# Nanobody mutations at a hydrophobic site on Clostridium YdeA

A tryptophan set in a loop is the most distinctive residue of this site on the target, the putative protease YdeA from Clostridium. Nearby lie a leucine-rich strand and helices that mix hydrophobic and charged side chains. The binder is a 126-residue nanobody. All structures and outcomes come from computation, and none is measured by experiment.

Target sequence, possibly a single domain: MKKEILVFIFDGYADWESAYICSELNGAETDYIVKTISIDKEPKVSMGGFRIIPDYSVIDHPKNFEMLLLIGGYAWSEQKNNAIKPVVEHAVQNHIHSSSNL

Starting nanobody: DVQLVESGGGLVQAGGSLRLSCAASGFTFSFAAMYWGRQAPGKGREWVSGIVEKFGITAYASSVKGRFTISRDNAKNTLYLQMNNLKPEDTALYYCVKAKDLPGLPSVVVIGPFYWGQGTQVTVSS

In silico complex, binder last:
């Protein structure tokens, strides 16, 4: 079974960064499969206008994932950084709590 | 090569304080997601705290929240854990931990495969 890579998406995420990572990791010859995660399962609209339905929300994300990636989320704008900060904080806090017995 | 070297552990009485340091090298330290983990005798490893500098995010296990503070000094490439009001159940080997980077995409990995340091022993006597 392929190992899941979770990519955070949000309204206004950077298409070009996510496309680069997805094309590198989600190949037929890799051990990985890329899945998207967001604050909820409502469609997110990228900078380029693509509508993406997240595979997971922060509420129903799997515990068995290989990586959590944050794409184009820091210097895009202060307003967008403020919008995604609680989502990233929640995900990191859940990781700390859910992994208490590594 | 990523290297994480912990120091500052020791023997301390309950109620006491210690400050752990982690000297980091072999990667761009600023904006890296970093964590402290620990392993008590006869138990599995557990997460203690994490810091994601990009967003000023810190996170703590419920058992240490309010007592421990994670911080970093990017000029010294050093991660810290200030531990106050120590309890016997805090006795453990404490590890500095870094999420692995992807080639050409530093600091995008927040949670993933990790590099773990060698650890520094903290022993809290009752």
């Amino acid at each position: 079974m392929k190992k899941e890579i979770l990519v955070f998406i949000f309204d206004g995420y950077a298409d070009w960064e996510s496309a680069y990572i997805c094309s590198e990791l989600n190949g037929a010859e890799t051990d990985y499969i890329v899945k998207t995660i967001s604050i909820d399962k409502e469609p997110k609209v990228s900078m380029g206008g693509f509508r993406i339905i997240p595979d997971y929300s922060v509420i129903d994300h799997p515990k068995n994932f290989e990586m959590l990636l944050l794409i184009g989320g820091y210097a895009w704008s202060e307003q967008k950084n403020n919008a995604i900060k609680p989502v990233v904080e929640h995900a990191v806090q859940n990781h700390i709590h859910s992994s208490s017995n590594l | 090569d990523v290297q994480l070297v912990e120091s500052g552990g020791g023997l301390v009485q309950a109620g006491g304080s210690l400050r752990l340091s982690c000297a980091a090298s072999g990667f761009t330290f600023s904006f890296a997601a970093m964590y402290w983990g620990r392993q008590a005798p006869g138990k599995g490893r557990e997460w203690v705290s994490g810091i994601v500098e990009k967003f000023g995010i810190t996170a703590y296990a419920s058992s240490v929240k309010g007592r421990f503070t994670i911080s970093r000094d990017n000029a010294k490439n050093t991660l810290y854990l200030q531990m106050n009001n120590l309890k016997p159940e805090d006795t453990a080997l404490y590890y500095c931990v870094k999420a692995k980077d992807l080639p050409g995409l530093p600091s995008v990995v927040v949670i993933g495969p990790f590099y773990w340091g060698q650890g520094t022993q903290v022993t809290v006597s009752s």

Numbering is sequential along each chain and follows no antibody scheme. In the starting model, the binder's CDR3 lies along the target strand from M67 to L70 and reaches the helical residues Y20 and I21. The binder's Y35, W47, F55 and I57 cover the target's helical stretch from I84 to I96. Each mutant is built on, and compared with, the best design so far, called the incumbent.

## 1. D101S

Carrying D101S, the binder probably binds much as the incumbent does. This CDR3 position makes no lasting contact with the target as either aspartate or serine, so the lost charge has no direct partner to affect. The starting design remains the incumbent.

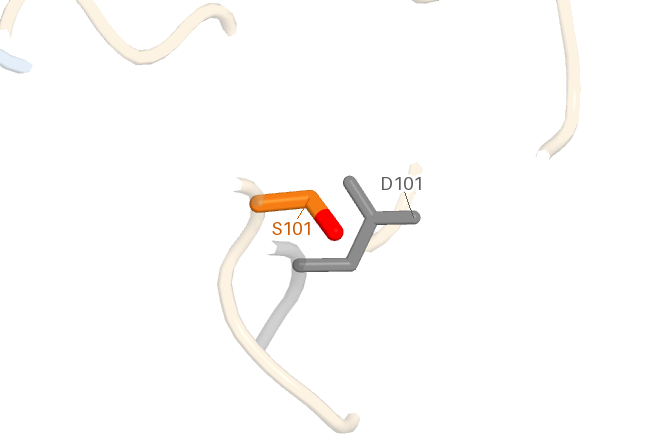
D101S is shown with the old side chain in gray and the new one in orange; target residues, blue in the close-ups, are too distant to appear here. Only one of the repeated predictions is pictured each time, with dashes for its possible hydrogen bonds; the text counts only contacts that most of the models share.

## 2. I57T and A59G

According to the prediction, I57T with A59G makes the binder worse at holding the target. In CDR2, I57 rests against the target's K85 and V88, while A59 has no persistent contact. The mutant cannot be placed reliably on the target. Threonine offers less hydrophobic surface and glycine loosens the backbone, so either could contribute. Neither is kept.

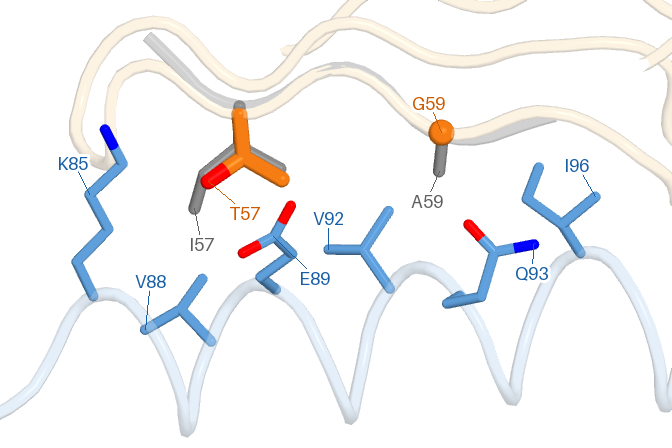
I57T and A59G are overlaid on the incumbent's pose, with target residues including K85, V88, E89 and V92.

## 3. E53D and F114G

The interaction made by the E53D/F114G mutant is predicted to gain strength over the incumbent. CDR2 position 53 has no regular target contact with either acid. In CDR3, F114 lies against the target's H95, whereas G114 only grazes the target's L102. These contacts do not explain the gain. Glycine may let CDR3 settle differently, but neither mutation is tested alone. Both are carried forward in the new incumbent.

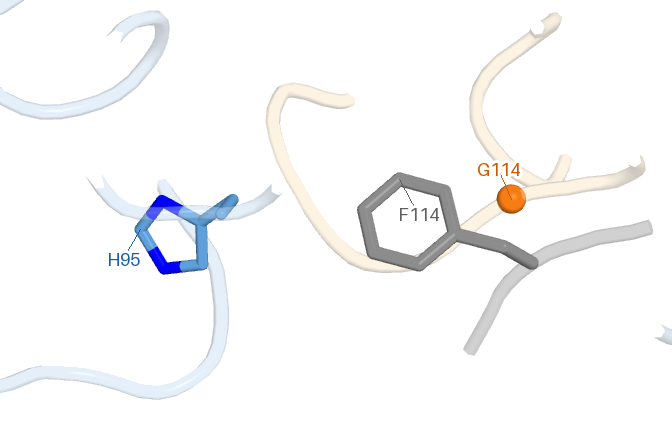
F114G is shown beside the target's H95.

## 4. V109I and P113N

The predicted binding call for V109I with P113N is a loss. Both valine and isoleucine at CDR3 position 109 contact the target's L70 and share a backbone hydrogen bond with it. P113, also in CDR3, sits against the target's H95, which asparagine only brushes. The binder's Y35 picks up H95, but its V110 leaves the target's M67 and its K54 loses a hydrogen bond to the backbone of the target's I71. Removing the rigid proline may unsettle the loop, although the extra bulk at 109 could also matter. The incumbent stands.

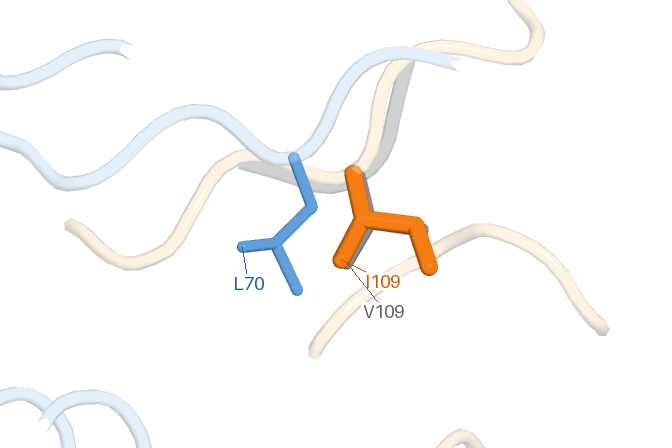
V109I is shown beside the target's L70.

## 5. L105S and V109I

The L105S/V109I mutant's affinity for the target is estimated to be lower than the incumbent's. L105 in CDR3 spans the target's E17, Y20 and I21, while the small, polar serine reaches only I21. I109 preserves the contacts with the target's L70. The binder's L102 gains the target's M67, and the bond from binder K54 to target I71 disappears again. Reduced coverage of the helix is a plausible cause, but V109I cannot be excluded. Both mutations are dropped.

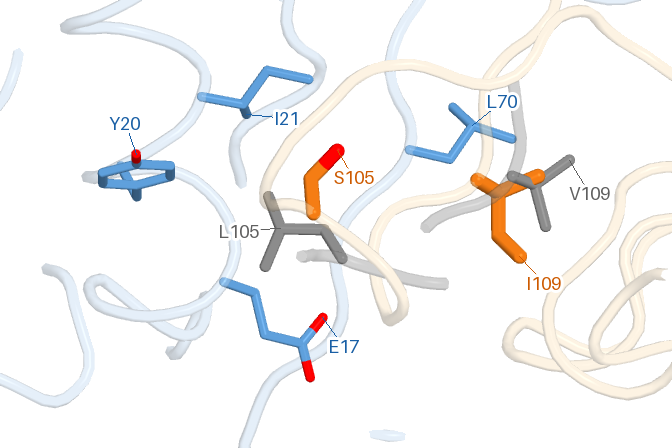
L105S and V109I are shown with the target's E17, Y20, I21 and L70.

## 6. I57R

With I57R, affinity for the target will probably decrease sharply. In the incumbent, I57 fits against the target's K85, V88 and E89. The arginine mutant yields no trustworthy arrangement of the complex. Arginine could in principle pair with E89, but it also brings a long, positive side chain near K85 and the hydrophobic V88. A compact, uncharged residue seems to suit this spot better, and I57 stays.

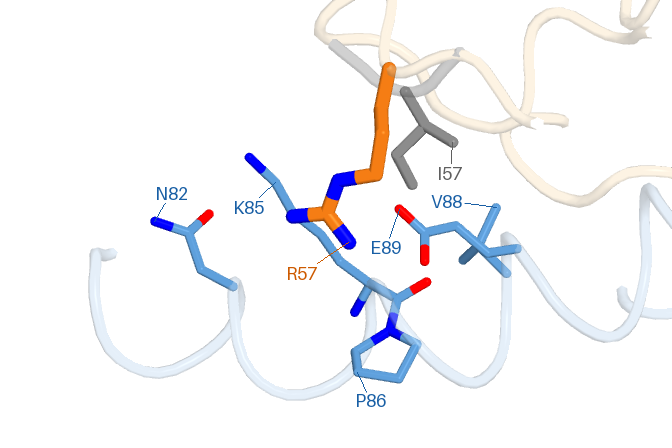
I57R is overlaid on the incumbent's pose, with the target's N82, K85, P86, V88 and E89.

## 7. V52N

Carrying V52N, the binder is probably far weaker than the incumbent. V52 in CDR2 makes only glancing contact with the target's L70, V88 and V92, and with asparagine the binding geometry becomes uncertain. All of these neighbors are hydrophobic, so an amide here may give up water without finding hydrogen-bond partners. Even a lightly touching residue can apparently need to be nonpolar. V52 is retained.

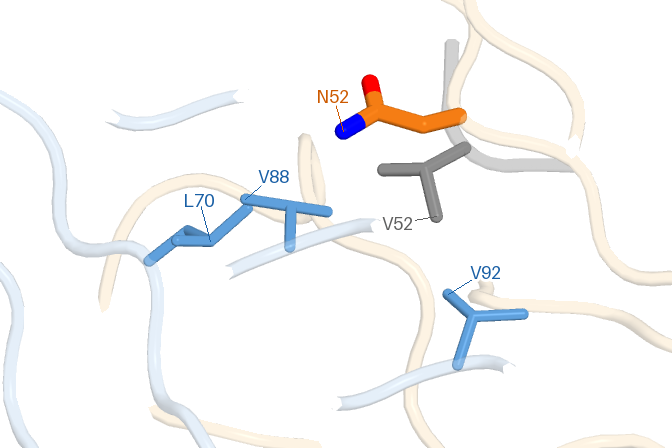
V52N is overlaid on the incumbent's pose, with the target's L70, V88 and V92.

## 8. V109N and I111V

According to the prediction, V109N with I111V makes the binder much worse at holding the target. Both CDR3 positions keep their backbone hydrogen bonds, 109 to the target's L70 and 111 to its L68. I111 also fills the space among the target's L68, L70, V88, A91 and V92, and the shorter valine no longer reaches L70 or V92. Meanwhile, N109 sets a polar group against L70, and the binder's K54 loses its bond to the target's I71. Backbone pairing thus appears insufficient without a good side-chain fit, though the two mutations' shares are unknown. Neither is adopted.

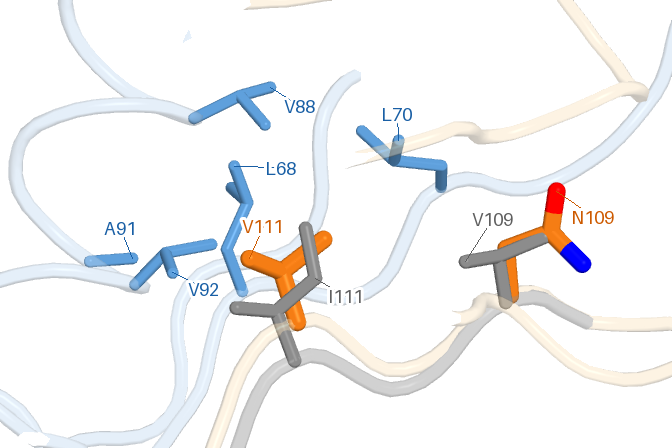
V109N and I111V are shown with the target's L68, L70, V88, A91 and V92.

## 9. I111S

The interaction made by the I111S mutant is predicted to lose strength against the incumbent. Serine gives up isoleucine's hydrophobic contacts and its backbone bond to the target's L68, touching M67 instead. The binder's L105 moves from the target's Y20 and I21 to L69, and its F55 leaves the target's F8. New contacts, from binder L102 to target M67 and a salt bridge from binder K100 to target E66, do not make up the difference. This single mutation suggests that I111 anchors CDR3 on the strand, and isoleucine is kept.

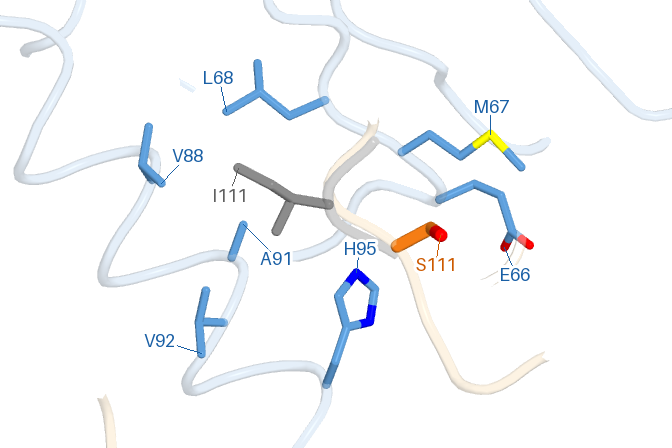
I111S is shown with target residues including M67, L68, V88, A91 and V92.

## 10. I57T

The predicted binding call for I57T is no change. Threonine keeps the target's V88 and E89 but lets go of K85, while the binder's F55 gains the target's N82. Threonine is compact and β-branched like isoleucine, which may explain why it is tolerated. This points to A59G, or the combination, as the problem in mutant 2, although that mutant has a different background. The incumbent is unchanged.

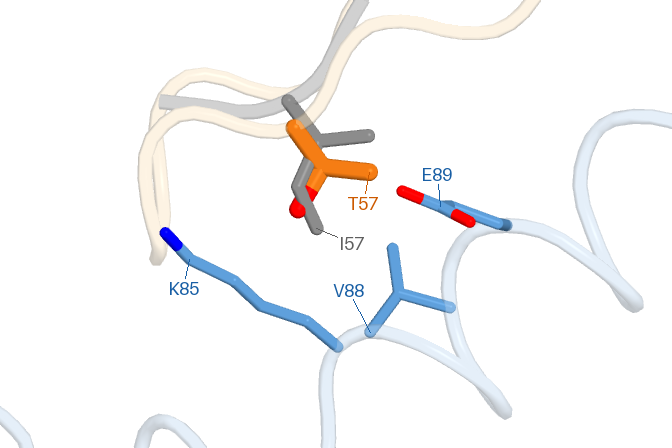
I57T is shown with the target's K85, V88 and E89.

## 11. K54S and L105I

The K54S/L105I mutant's affinity is estimated to be far below the incumbent's. K54 in CDR2 lies against the target's L70 and W76 and hydrogen-bonds to the backbone of L70 and I71, a reach that serine lacks. L105 covers the target's E17, Y20 and I21, and isoleucine's earlier branch could fit that surface less well. No dependable complex emerges for the mutant, so these explanations are tentative and inseparable. Both mutations are discarded.

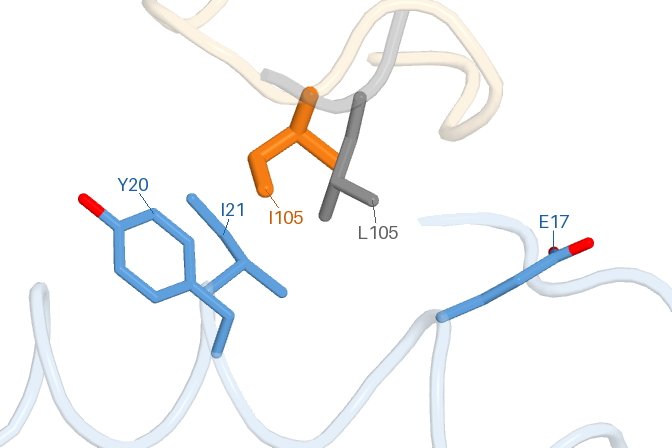
L105I is shown with the target's E17, Y20 and I21.

## 12. D101S

With D101S, now added to E53D and F114G, affinity for the target will probably increase. Neither aspartate nor serine makes sustained target contact, and the neighboring binder residue L102 loses the target's L69. The contacts therefore offer no explanation. Since the same mutation is neutral in mutant 1, its effect may depend on the conformation of CDR3 or reflect variation between predictions. D101S joins the incumbent.

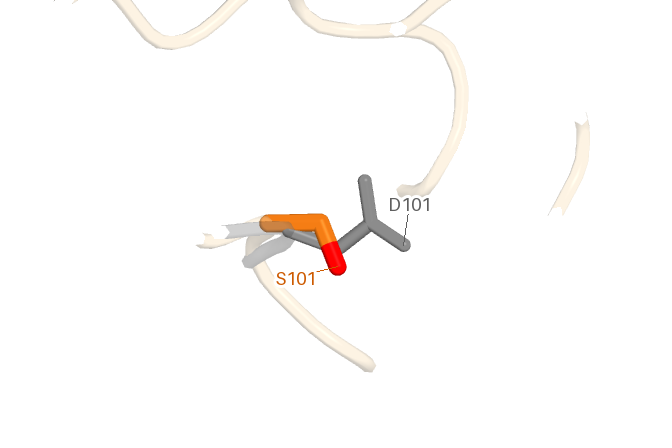
D101S is shown with no target residue near enough to be drawn.

## 13. G104S

Carrying G104S, the binder is probably about as strong as the incumbent. G104 in CDR3 merely skims the target's Y20, whereas serine lies against it and forms a hydrogen bond. In the binder's framework, W116 gains the target's S98 and W47 loses its V92. The new bond may simply replace one to water, leaving little net benefit. G104S is not carried forward.

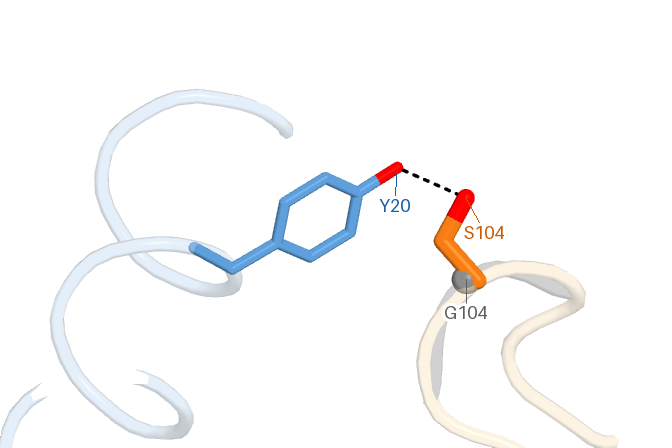
G104S is shown beside the target's Y20.

## 14. G50V and I111W

According to the prediction, G50V with I111W makes the binder considerably worse at holding the target. In CDR2, valine turns glycine's faint contact with the target's V92 into a fuller one. W111 retains the backbone bond to the target's L68 but trades L70 for V88. The binder shifts on the target: its W47 leaves the target's Q93, and its K54 loses both the L70 contact and the I71 bond. Both mutations add bulk near V92, so crowding is a likely cause, with neither singled out. The incumbent stands.

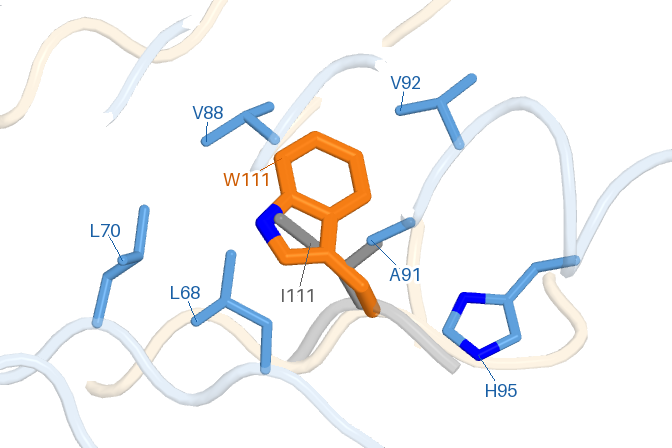
I111W is shown with the target's L68, L70, V88, A91, V92 and H95.

## 15. P113S

The interaction made by the P113S mutant is expected to be weaker than the incumbent's. Here P113 nestles against the target's E66 and M67, while serine makes only fleeting contact with the target's E66, H95, S100 and L102. Proline probably supplies both a nonpolar surface and a fixed backbone, a reading consistent with P113N in mutant 4. Proline stays.

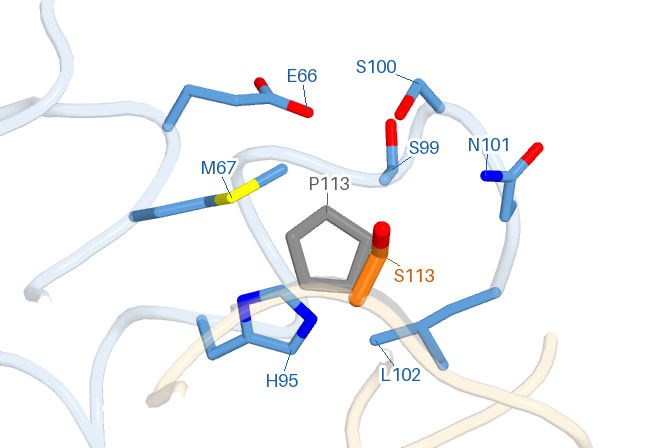
P113S is shown with target residues including E66, M67, H95 and L102.

## 16. I57Y and V110F

The predicted binding call for I57Y with V110F is a large loss. In the incumbent, I57 meets the target's K85, V88 and E89, and V110 in CDR3 meets its M67 and L69. The mutant finds no convincing placement. Either aromatic ring may be too large for a space occupied by a compact, branched side chain. Neither is kept.

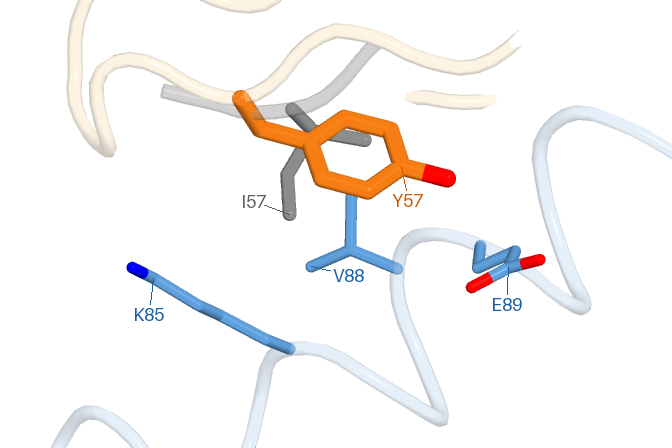
I57Y is shown with the target's K85, V88 and E89.

## The resulting design and what the target favors

The best design is mutant 12, which carries E53D, D101S and F114G. It is predicted to bind far better than the starting nanobody, and its modelled interface is moderately confident.

Final sequence: DVQLVESGGGLVQAGGSLRLSCAASGFTFSFAAMYWGRQAPGKGREWVSGIVDKFGITAYASSVKGRFTISRDNAKNTLYLQMNNLKPEDTALYYCVKAKSLPGLPSVVVIGPGYWGQGTQVTVSS

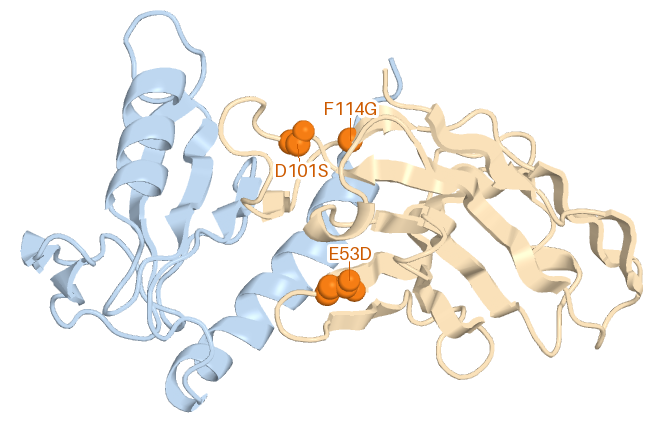
The final complex is shown with the target in pale blue, the binder in pale orange and the side chains that differ from the start as orange spheres.

The predictions favor a CDR3 that pairs with the target strand, with binder V109 bonded to L70 and binder I111 to L68. Position 111 has the clearest case for a medium-sized hydrophobic side chain. Proline is preferred at 113, against the target's E66 and M67. Binder L105, V109 and V110 also appear worth keeping, although they change only in double mutants.

In CDR2, the predictions favor a nonpolar residue at 52 and a compact one, isoleucine or threonine, at 57. The long K54 reaches the target's W76 and the I71 backbone, and several mutants predicted to be weaker lose that backbone bond. Binder Y35, W47 and F55 add aromatic cover over the target's helical face but are untested.

The modelled gains come from mutations with little or no direct target contact in the final design, and their mechanism is unresolved. The predictions argue against polar replacements in the hydrophobic center, arginine at 57 and added bulk in occupied spaces, and they give no reason to count on an extra hydrogen bond or salt bridge alone.